# Redesigning a nanobody against an N-acetylmuramoyl-L-alanine amidase

Target, an amidase from Eubacteriales (possibly a single domain): MSKYLIAVDSGHGMQTAGKRTPAIPKVWFGKKKGSIIHEKEFNKPTAEFLIEALKRCGFDTINVSPGTVDISLKERYTKANNVNADIFVSKHYNSQDNKWGDENGIETIISQYASDKTKRLAKLVQKELVKAHKRRDRGVKTDIESSGFNIAVLRNTKMPAILTESGFMDNLEEAKTMLDPAFQKKDAEATCVAICKYFNVKYVKPL

Starting nanobody, numbered sequentially along its chain: EVQLVESGGGLVQAGGSLRLSCVASGIPLGELLLAWYRQPPGNERDWVATIQDGKPILADSVKGRFTVSRDNAKNTLYLQMNSLEPEDTATYYCWDWLHKIWGQGTLVTVSS

Backbone model:
């Protein structure tokens, strides 16, 4: 049994128009043609699969964004800080400009002020995500490099904190595959493998 | 609808200066999260400068040479570029993170 506590965040992000797909061109996994799919519809199940995988591997977990209600960024990092989580992992999916386009691939984001421990965690996670999904490796980037801004949940957490973006919601191929629960589970399992390596804990495969 | 229009680009000799403007329309500047990016010829867009929480943040490659400021009355974000070098040659873009909106860009060419 691991003695480590992992804080998991399903990135509901900011409540802006930019947290979604464009209108989908066909029926995808029960979603009707013309639907807009919000980022939380990708992030929430991915985070839940990650929590299941982490618990199976003996980690304690805290979900800092449970349920369907979008809670503030401050509430998320405060929860993780108050329980002294050992790491913080936020699951997101990317977008360029909310128009169907060709941007693609996986990146892992850290604070521009990230420690060496955070950089090591991010590199392990990025490597496993790229290996699992076989998507373009966009590398580990700072929040400034990726978005032009410091990201509050990465800046204000007191432990190593990362944010993953396993593909683009405004890329047709990527968005369709990311809506598949099989992709979301694979994403979570790959993240868990990296966390196991980070803590030198044995990864336990799902049944 | 939010729109961002950059201006002030042009041809300048190395060591010279330019001031770029990004005029926002359709929403007050204070309700946007704006940053400057640039795209050198044949390369990807790179972050240049941001104002966040009232403070300027600059990329290391331009620190000490560029400054970023805003004028809420004119609904405009500025990028002051001094001591320009040929590697500063790029199309400069204004980016609104909240709405995922790019401006059309303004070309800066720095000749030796």
């Amino acid at each position: 049994m691991s003695k480590y506590l992992i804080a998991v965040d399903s990135g509901h992000g900011m409540q802006t128009a930019g947290k979604r797909t464009p209108a989908i061109p066909k029926v995808w996994f029960g979603k009707k043609k013309g639907s807009i799919i919000h980022e939380k519809e990708f992030n929430k199940p991915t985070a839940e699969f990650l929590i299941e995988a982490l618990k199976r591997c003996g980690f304690d977990t805290i979900n800092v964004s449970p349920g369907t209600v979008d809670i503030s960024l401050k509430e998320r990092y405060t929860k993780a800080n108050n329980v002294n989580a050992d790491i913080f992992v936020s699951k997101h999916y990317n977008s360029q400009d909310n128009k169907w386009g060709d941007e693609n691939g996986i990146e892992t984001i850290i604070s521009q002020y990230a420690s060496d421990k955070t950089k090591r965690l991010a590199k392990l996670v990025q490597k496993e995500l790229v290996k699992a999904h076989k998507r373009r490796d966009r590398g580990v980037k700072t929040d400034i490099e990726s978005s032009g801004f410091n990201i509050a949940v990465l800046r204000n957490t007191k432990m190593p904190a990362i944010l993953t973006e396993s593909g683009f919601m405004d890329n047709l191929e990527e968005a369709k595959t990311m809506l598949d629960p099989a992709f979301q589970k694979k994403d979570a399992e790959a993240t868990c493998v990296a966390i196991c390596k980070y803590f030198n804990v044995k990864y336990v495969k799902p049944l | 609808e939010v729109q961002l229009v950059e201006s002030g680009g042009g041809l300048v000799q190395a060591g010279g200066s330019l001031r770029l403007s990004c005029v926002a329309s359709g929403i007050p500047l204070g309700e946007l999260l704006l940053a400057w990016y640039r795209q050198p010829p044949g390369n990807e867009r790179d972050w240049v400068a941001t104002i966040q929480d009232g403070k300027p943040i600059l990329a290391d490659s331009v620190k000490g040479r560029f400054t970023v400021s805003r004028d809420n009355a004119k609904n405009t974000l500025y990028l002051q570029m001094n001591s320009l070098e040929p590697e500063d040659t790029a199309t400069y873009y204004c980016w609104d993170w909240l709405h995922k909106i790019w401006g059309q860009g303004t070309l800066v060419t720095v000749s030796s």

The site comprises the target's helical residues I144, S146 and S147 and its loop residues A17 to K19, S95 to N98 and G148 to N150. All structures and binding outcomes here come from a prediction model, and none has been measured.

Initially, the binder's L33, A35, T50, Q52 and W97 surround the target's aromatic F149. Each mutant is compared with the template, the best design so far, and changed positions always belong to the binder.

## Mutant 1

With D to Y at position 53 and I to Y at position 57, the binder ends up with worse predicted binding. In CDR2, D53 has no stable partner, while I57 rests against the target's I144. The mutant cannot be placed reliably, so neither tyrosine can be judged. The template stays.

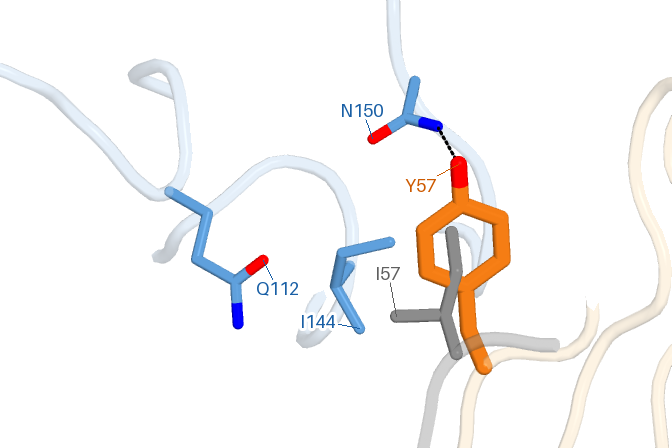
I to Y at position 57 near the target's Q112, I144 and N150, with the old side chain gray, the new orange and the target blue. Only one of the repeated predictions is pictured each time, with dashes for its possible hydrogen bonds; the text follows the consensus of the predictions, so the two can differ.

## Mutant 2

For W to Y at position 95 and H to Y at position 99, the model predicts impaired binding. These CDR3 residues only graze the target, W95 at Q96 and S147, and H99 at N98. The mutant's placement is uncertain, and such light contacts do not explain the loss. Both changes are dropped.

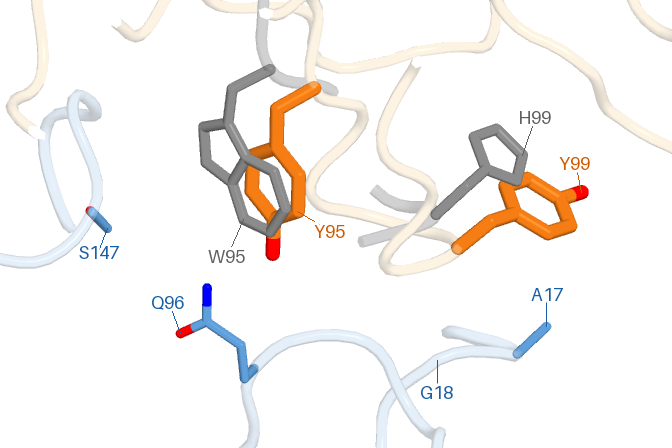
The tyrosine changes at positions 95 and 99, with the target's A17, G18, Q96 and S147.

## Mutant 3

The predicted binding verdict on L to S at both positions 33 and 98 is an improvement. In CDR1, S33 keeps the leucine's contact with the target's F149. In CDR3, position 98 leaves the target's M14 and T16 and brushes A17 and G18.

The binder's W95 and K100 gain hydrogen bonds to the target backbone at S147 and S95, respectively, and W97 reaches the target's I151. Smaller side chains may let CDR3 settle differently, though neither is tested alone. This becomes the template.

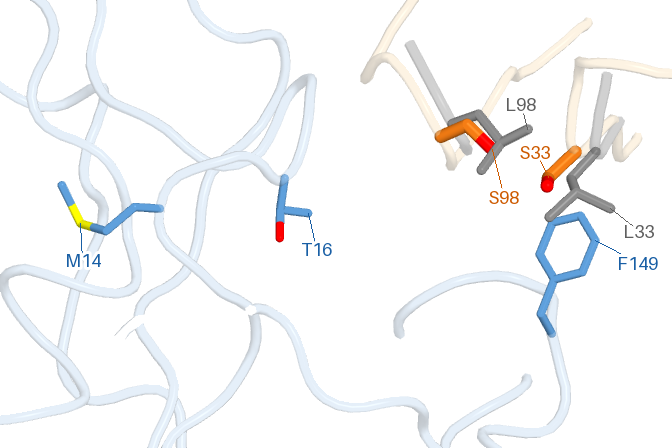
L to S at positions 33 and 98, with the target's M14, T16 and F149.

## Mutant 4

If we introduce A to V at position 35 and D to Y at position 53, we see much looser predicted binding. In the template, A35 touches the target's F149 and D53 now forms a salt bridge with its R155. Valine may crowd the ring, and tyrosine cannot supply the charge, but no dependable pose emerges to confirm either idea. The template stays.

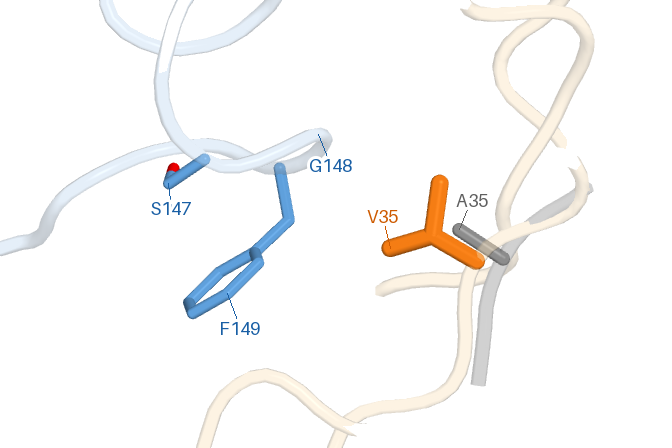
A to V at position 35, with the target's S147, G148 and F149.

## Mutant 5

With I to L at position 57, W to K at position 97 and K to V at position 100, the binder ends up with better predicted binding. Position 57 remains a light contact. K97 keeps the tryptophan's contacts with the target's S147 and F149, loses I151, and adds a backbone hydrogen bond to its K19.

K100 lies near that same K19, so valine plausibly relieves repulsion. It gives up the lysine's hydrogen bond but lies along the target's S95 to N98. The binder's W102 gains a hydrogen bond to the target's Q96 backbone, and W95 settles against S147 and F149, although W95 and Y37 lose hydrogen bonds. All three changes carry forward, sharing the credit.

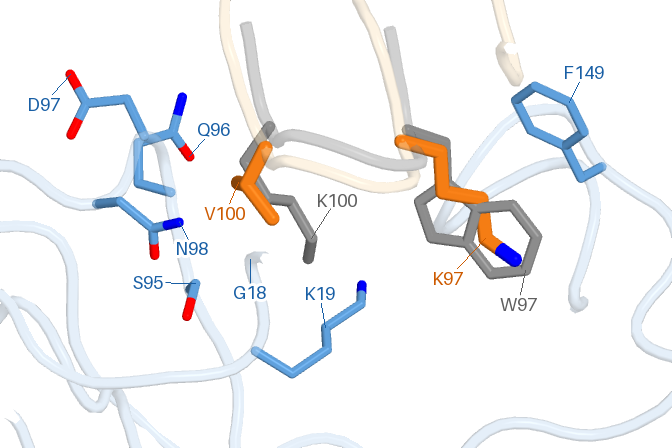
W to K at position 97 and K to V at position 100, with the target's G18, K19, S95 to N98 and F149.

## Mutant 6

For I to F at position 51, L to V at position 57 and S to L at position 98, the model predicts impaired binding. F51 loses a faint contact with the target's F149, and V57 grazes only I144, where leucine also reaches G148 and N150. L98 adds bulk without new partners. The thinner CDR2 contact may matter, even though the binder's T50 gains packing against G148. The template stays.

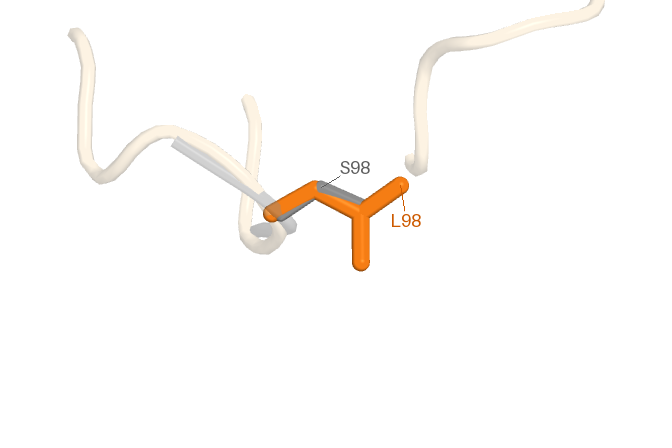
S to L at position 98, with no target residue close enough to draw.

## Mutant 7

The predicted binding verdict on Q to V at position 52 and L to W at position 57 is far worse. Q52 lies against the target's F149 and N150 and hydrogen-bonds to the N150 backbone. Valine's side chain cannot make that bond, and tryptophan adds bulk near the target's I144. Either could explain why no reliable pose appears. Both are discarded.

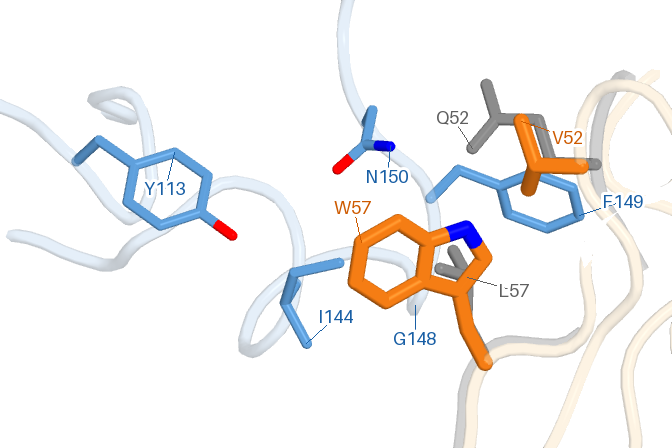
Q to V at position 52 and L to W at position 57, laid onto the template's pose near the target's I144 and G148 to N150.

## Mutant 8

If we introduce Q to R at position 52 and L to M at position 57, we expect much looser binding. The complex is again poorly defined. Methionine is a mild replacement at a light contact, so suspicion falls on arginine, which can donate hydrogen bonds but is longer than glutamine and charged. The template stays.

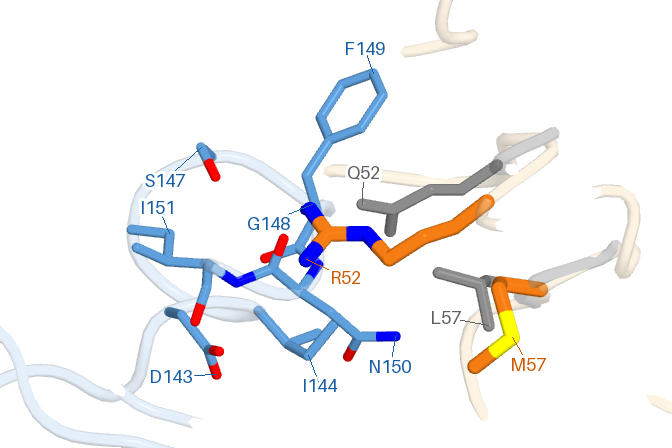
Q to R at position 52 and L to M at position 57, laid onto the template's pose near the target's I144 and S147 to I151.

## Mutant 9

With S to Q at position 33 and V to L at position 100, the binder ends up with worse predicted binding. Both keep their target partners, F149 and S95 to N98, respectively. However, the binder's K97 and W102 lose their hydrogen bonds, suggesting that the longer side chains displace neighbouring residues. Neither change is kept.

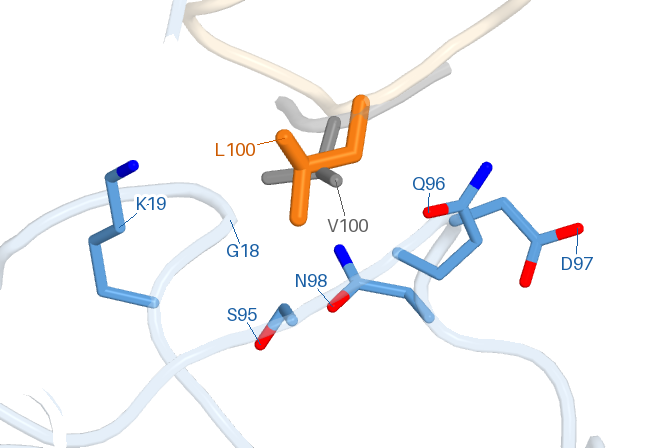
V to L at position 100, with the target's G18, K19 and S95 to N98.

## Mutant 10

For T to S at position 50, Q to E at position 52 and K to M at position 97, the model predicts severely impaired binding. All three original residues touch the target's F149, and T50 hydrogen-bonds to its G148 backbone. Serine lacks threonine's methyl group, glutamate lacks glutamine's hydrogen-bond donor, and methionine lacks lysine's charge. Without a trustworthy pose, their effects cannot be separated. The template stays.

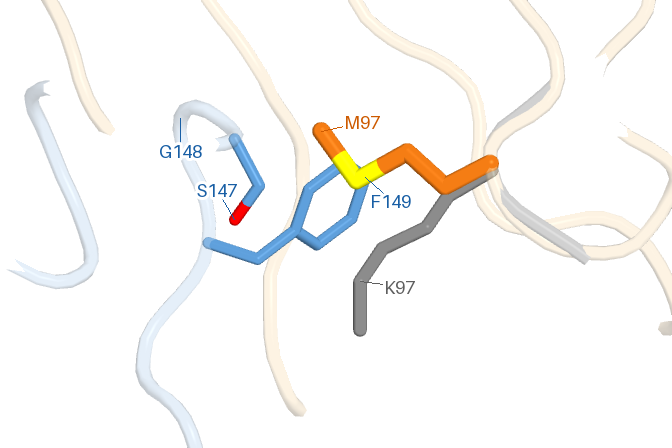
K to M at position 97, laid onto the template's pose near the target's S147, G148 and F149.

## Mutant 11

The predicted binding verdict on L to Y at position 34, T to I at position 50 and K to R at position 97 is far worse. L34 only skims the target's F149. Isoleucine lacks the hydroxyl that T50 offers to the target's G148, while tyrosine and arginine add bulk. Any of these might contribute, and the model cannot place the mutant securely. All are dropped.

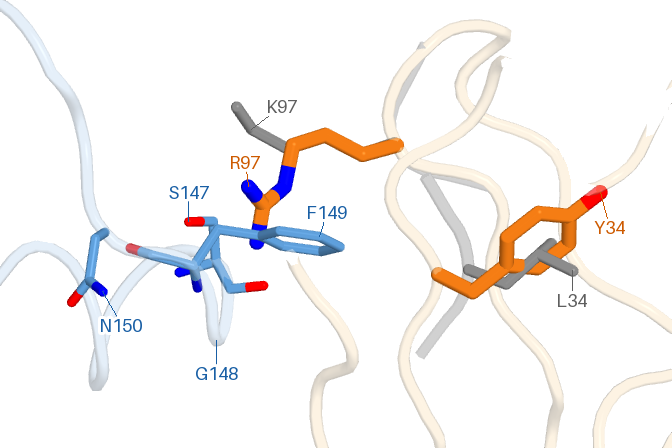
L to Y at position 34 and K to R at position 97, laid onto the template's pose near the target's S147 to N150.

## Mutant 12

If we introduce I to F at position 51 and L to Y at position 58, we see tighter predicted binding. Neither new CDR2 residue touches the target consistently, and the faint contact of I51 with the target's F149 disappears. Contacts therefore do not explain the gain. F51 also appears in mutant 6, so its effect evidently needs to be read alongside its companions. This becomes the template.

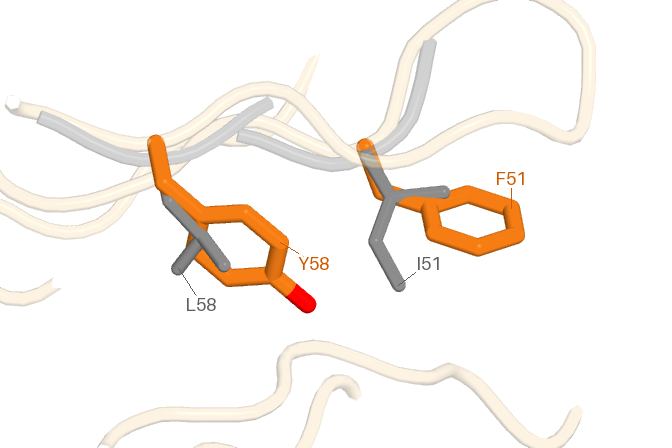
I to F at position 51 and L to Y at position 58, with no target residue close enough to draw.

## Mutant 13

With S to L at position 33, A to P at position 35 and H to Y at position 99, the binder ends up with far worse predicted binding. S33 and A35 adjoin the target's F149, while H99 now rests on its A17 and makes a backbone hydrogen bond with its N98. No convincing pose remains. Proline may distort the strand, though both larger side chains are also suspects. The template stays.

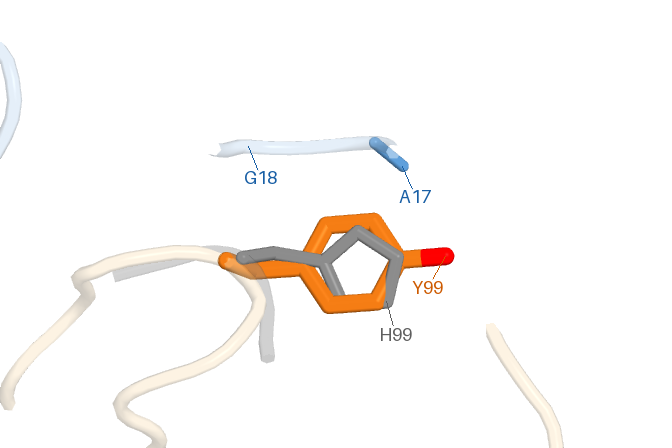
H to Y at position 99, with the target's A17 and G18.

## Mutant 14

For L to F at position 29 and E to D at position 31, the model predicts improved binding. Neither CDR1 position has a lasting target contact before or after. An effect on loop shape is possible, but the contacts offer no explanation. Both changes enter the template.

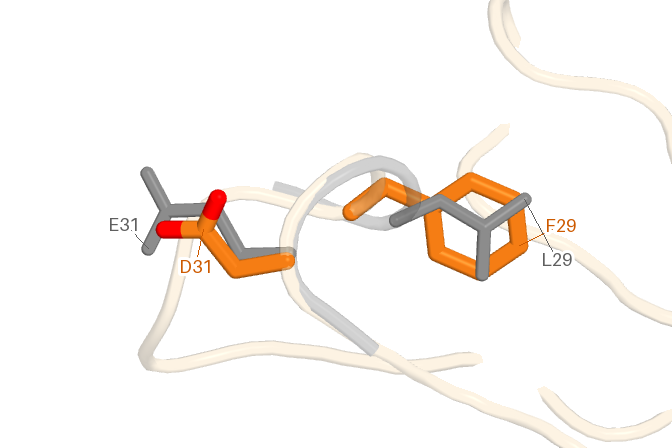
L to F at position 29 and E to D at position 31, with no target residue close enough to draw.

## Mutant 15

The predicted binding verdict on S to N at position 33 and Q to Y at position 52 is far worse. Both changes enlarge residues beside the target's F149, and tyrosine removes the amide that bonds to its N150 backbone. Crowding or the lost bond could explain the unresolved pose. The template stays.

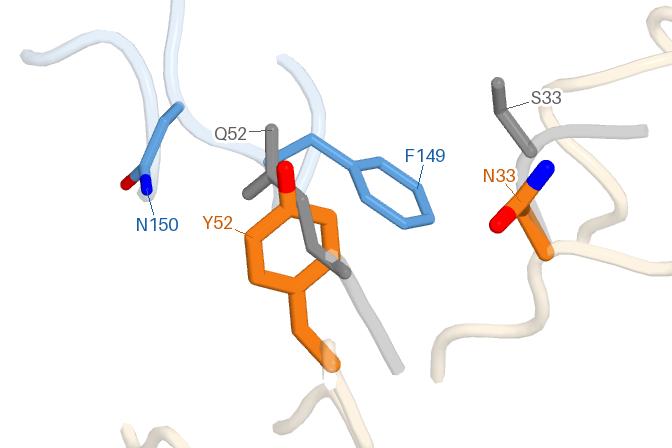
S to N at position 33 and Q to Y at position 52, with the target's F149 and N150.

## Mutant 16

If we introduce K to L at position 97 and H to T at position 99, we expect much looser binding. L97 keeps the target's F149 but loses S147 and the backbone hydrogen bond to K19. T99 retains the bond to the target's N98 but leaves A17.

The binder's S98 gains a backbone hydrogen bond with the target's G18, and the like-charge pairing of K97 with K19 disappears. Apparently these benefits do not offset the reach of the longer side chains. Neither change is kept.

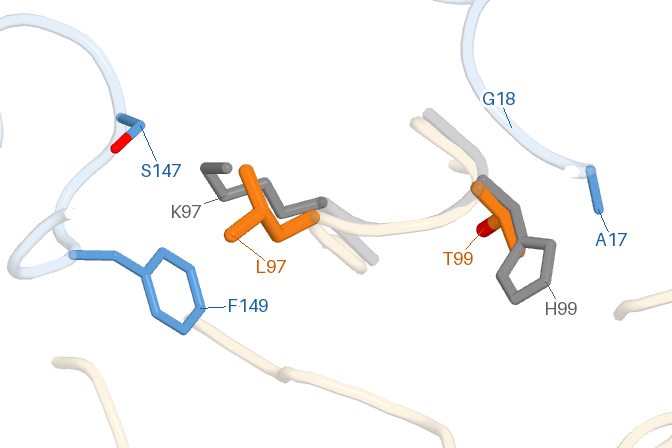
K to L at position 97 and H to T at position 99, with the target's A17, G18, S147 and F149.

## Mutant 17

With S to I at position 33 and A to L at position 35, the binder ends up with far worse predicted binding. Small residues beside the target's F149 become bulky, branched ones, and the placement becomes unreliable. Hydrophobic groups generally suit an aromatic ring, but there is probably too little room here. The template stays.

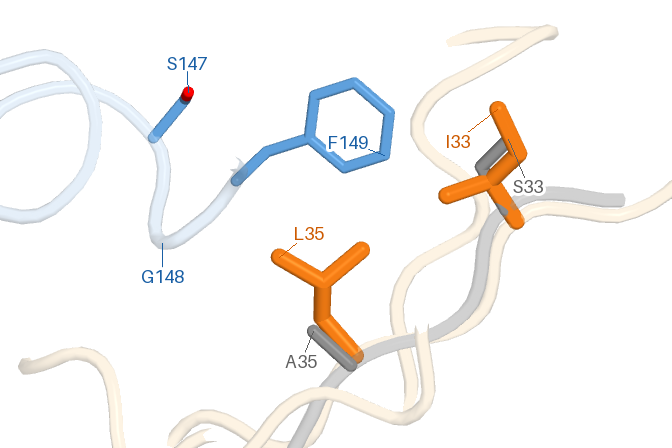
S to I at position 33 and A to L at position 35, with the target's S147, G148 and F149.

## What the target wants

The best design is mutant 14, which accumulates the changes of mutants 3, 5, 12 and 14. Its predicted binding is far better than that of the start, although the interface is modelled with only moderate confidence.

Final sequence: EVQLVESGGGLVQAGGSLRLSCVASGIPFGDLSLAWYRQPPGNERDWVATFQDGKPLYADSVKGRFTVSRDNAKNTLYLQMNSLEPEDTATYYCWDKSHVIWGQGTLVTVSS

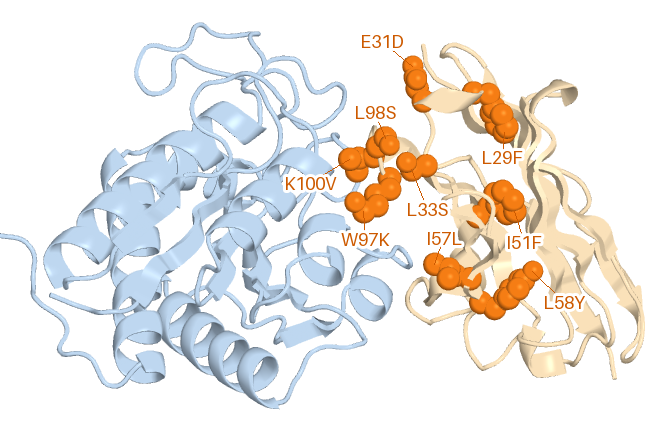
The final complex, with the target pale blue, the binder pale orange and side chains that differ from the start as orange spheres.

The predictions favor enclosing the target's F149 with small residues at binder positions 33 and 35, together with T50, Q52, W95 and the long side chain of K97. They also favor polar groups that meet the target backbone: Y37 at S147, T50 at G148 and Q52 at N150. The framework's W47 covers the target's I144 and G148.

Along the neighbouring target loops, the favored arrangement has the binder's H99 against A17, a compact, uncharged V100 along S95 to N98, and W102 bonding to the Q96 backbone. The binder's F29, D31, F51 and Y58 accompany predicted gains without forming stable contacts.

The predictions discourage enlarging positions 33 and 35 or replacing T50, Q52, K97 or H99. Because every mutant combines changes, these preferences remain inferences about individual positions.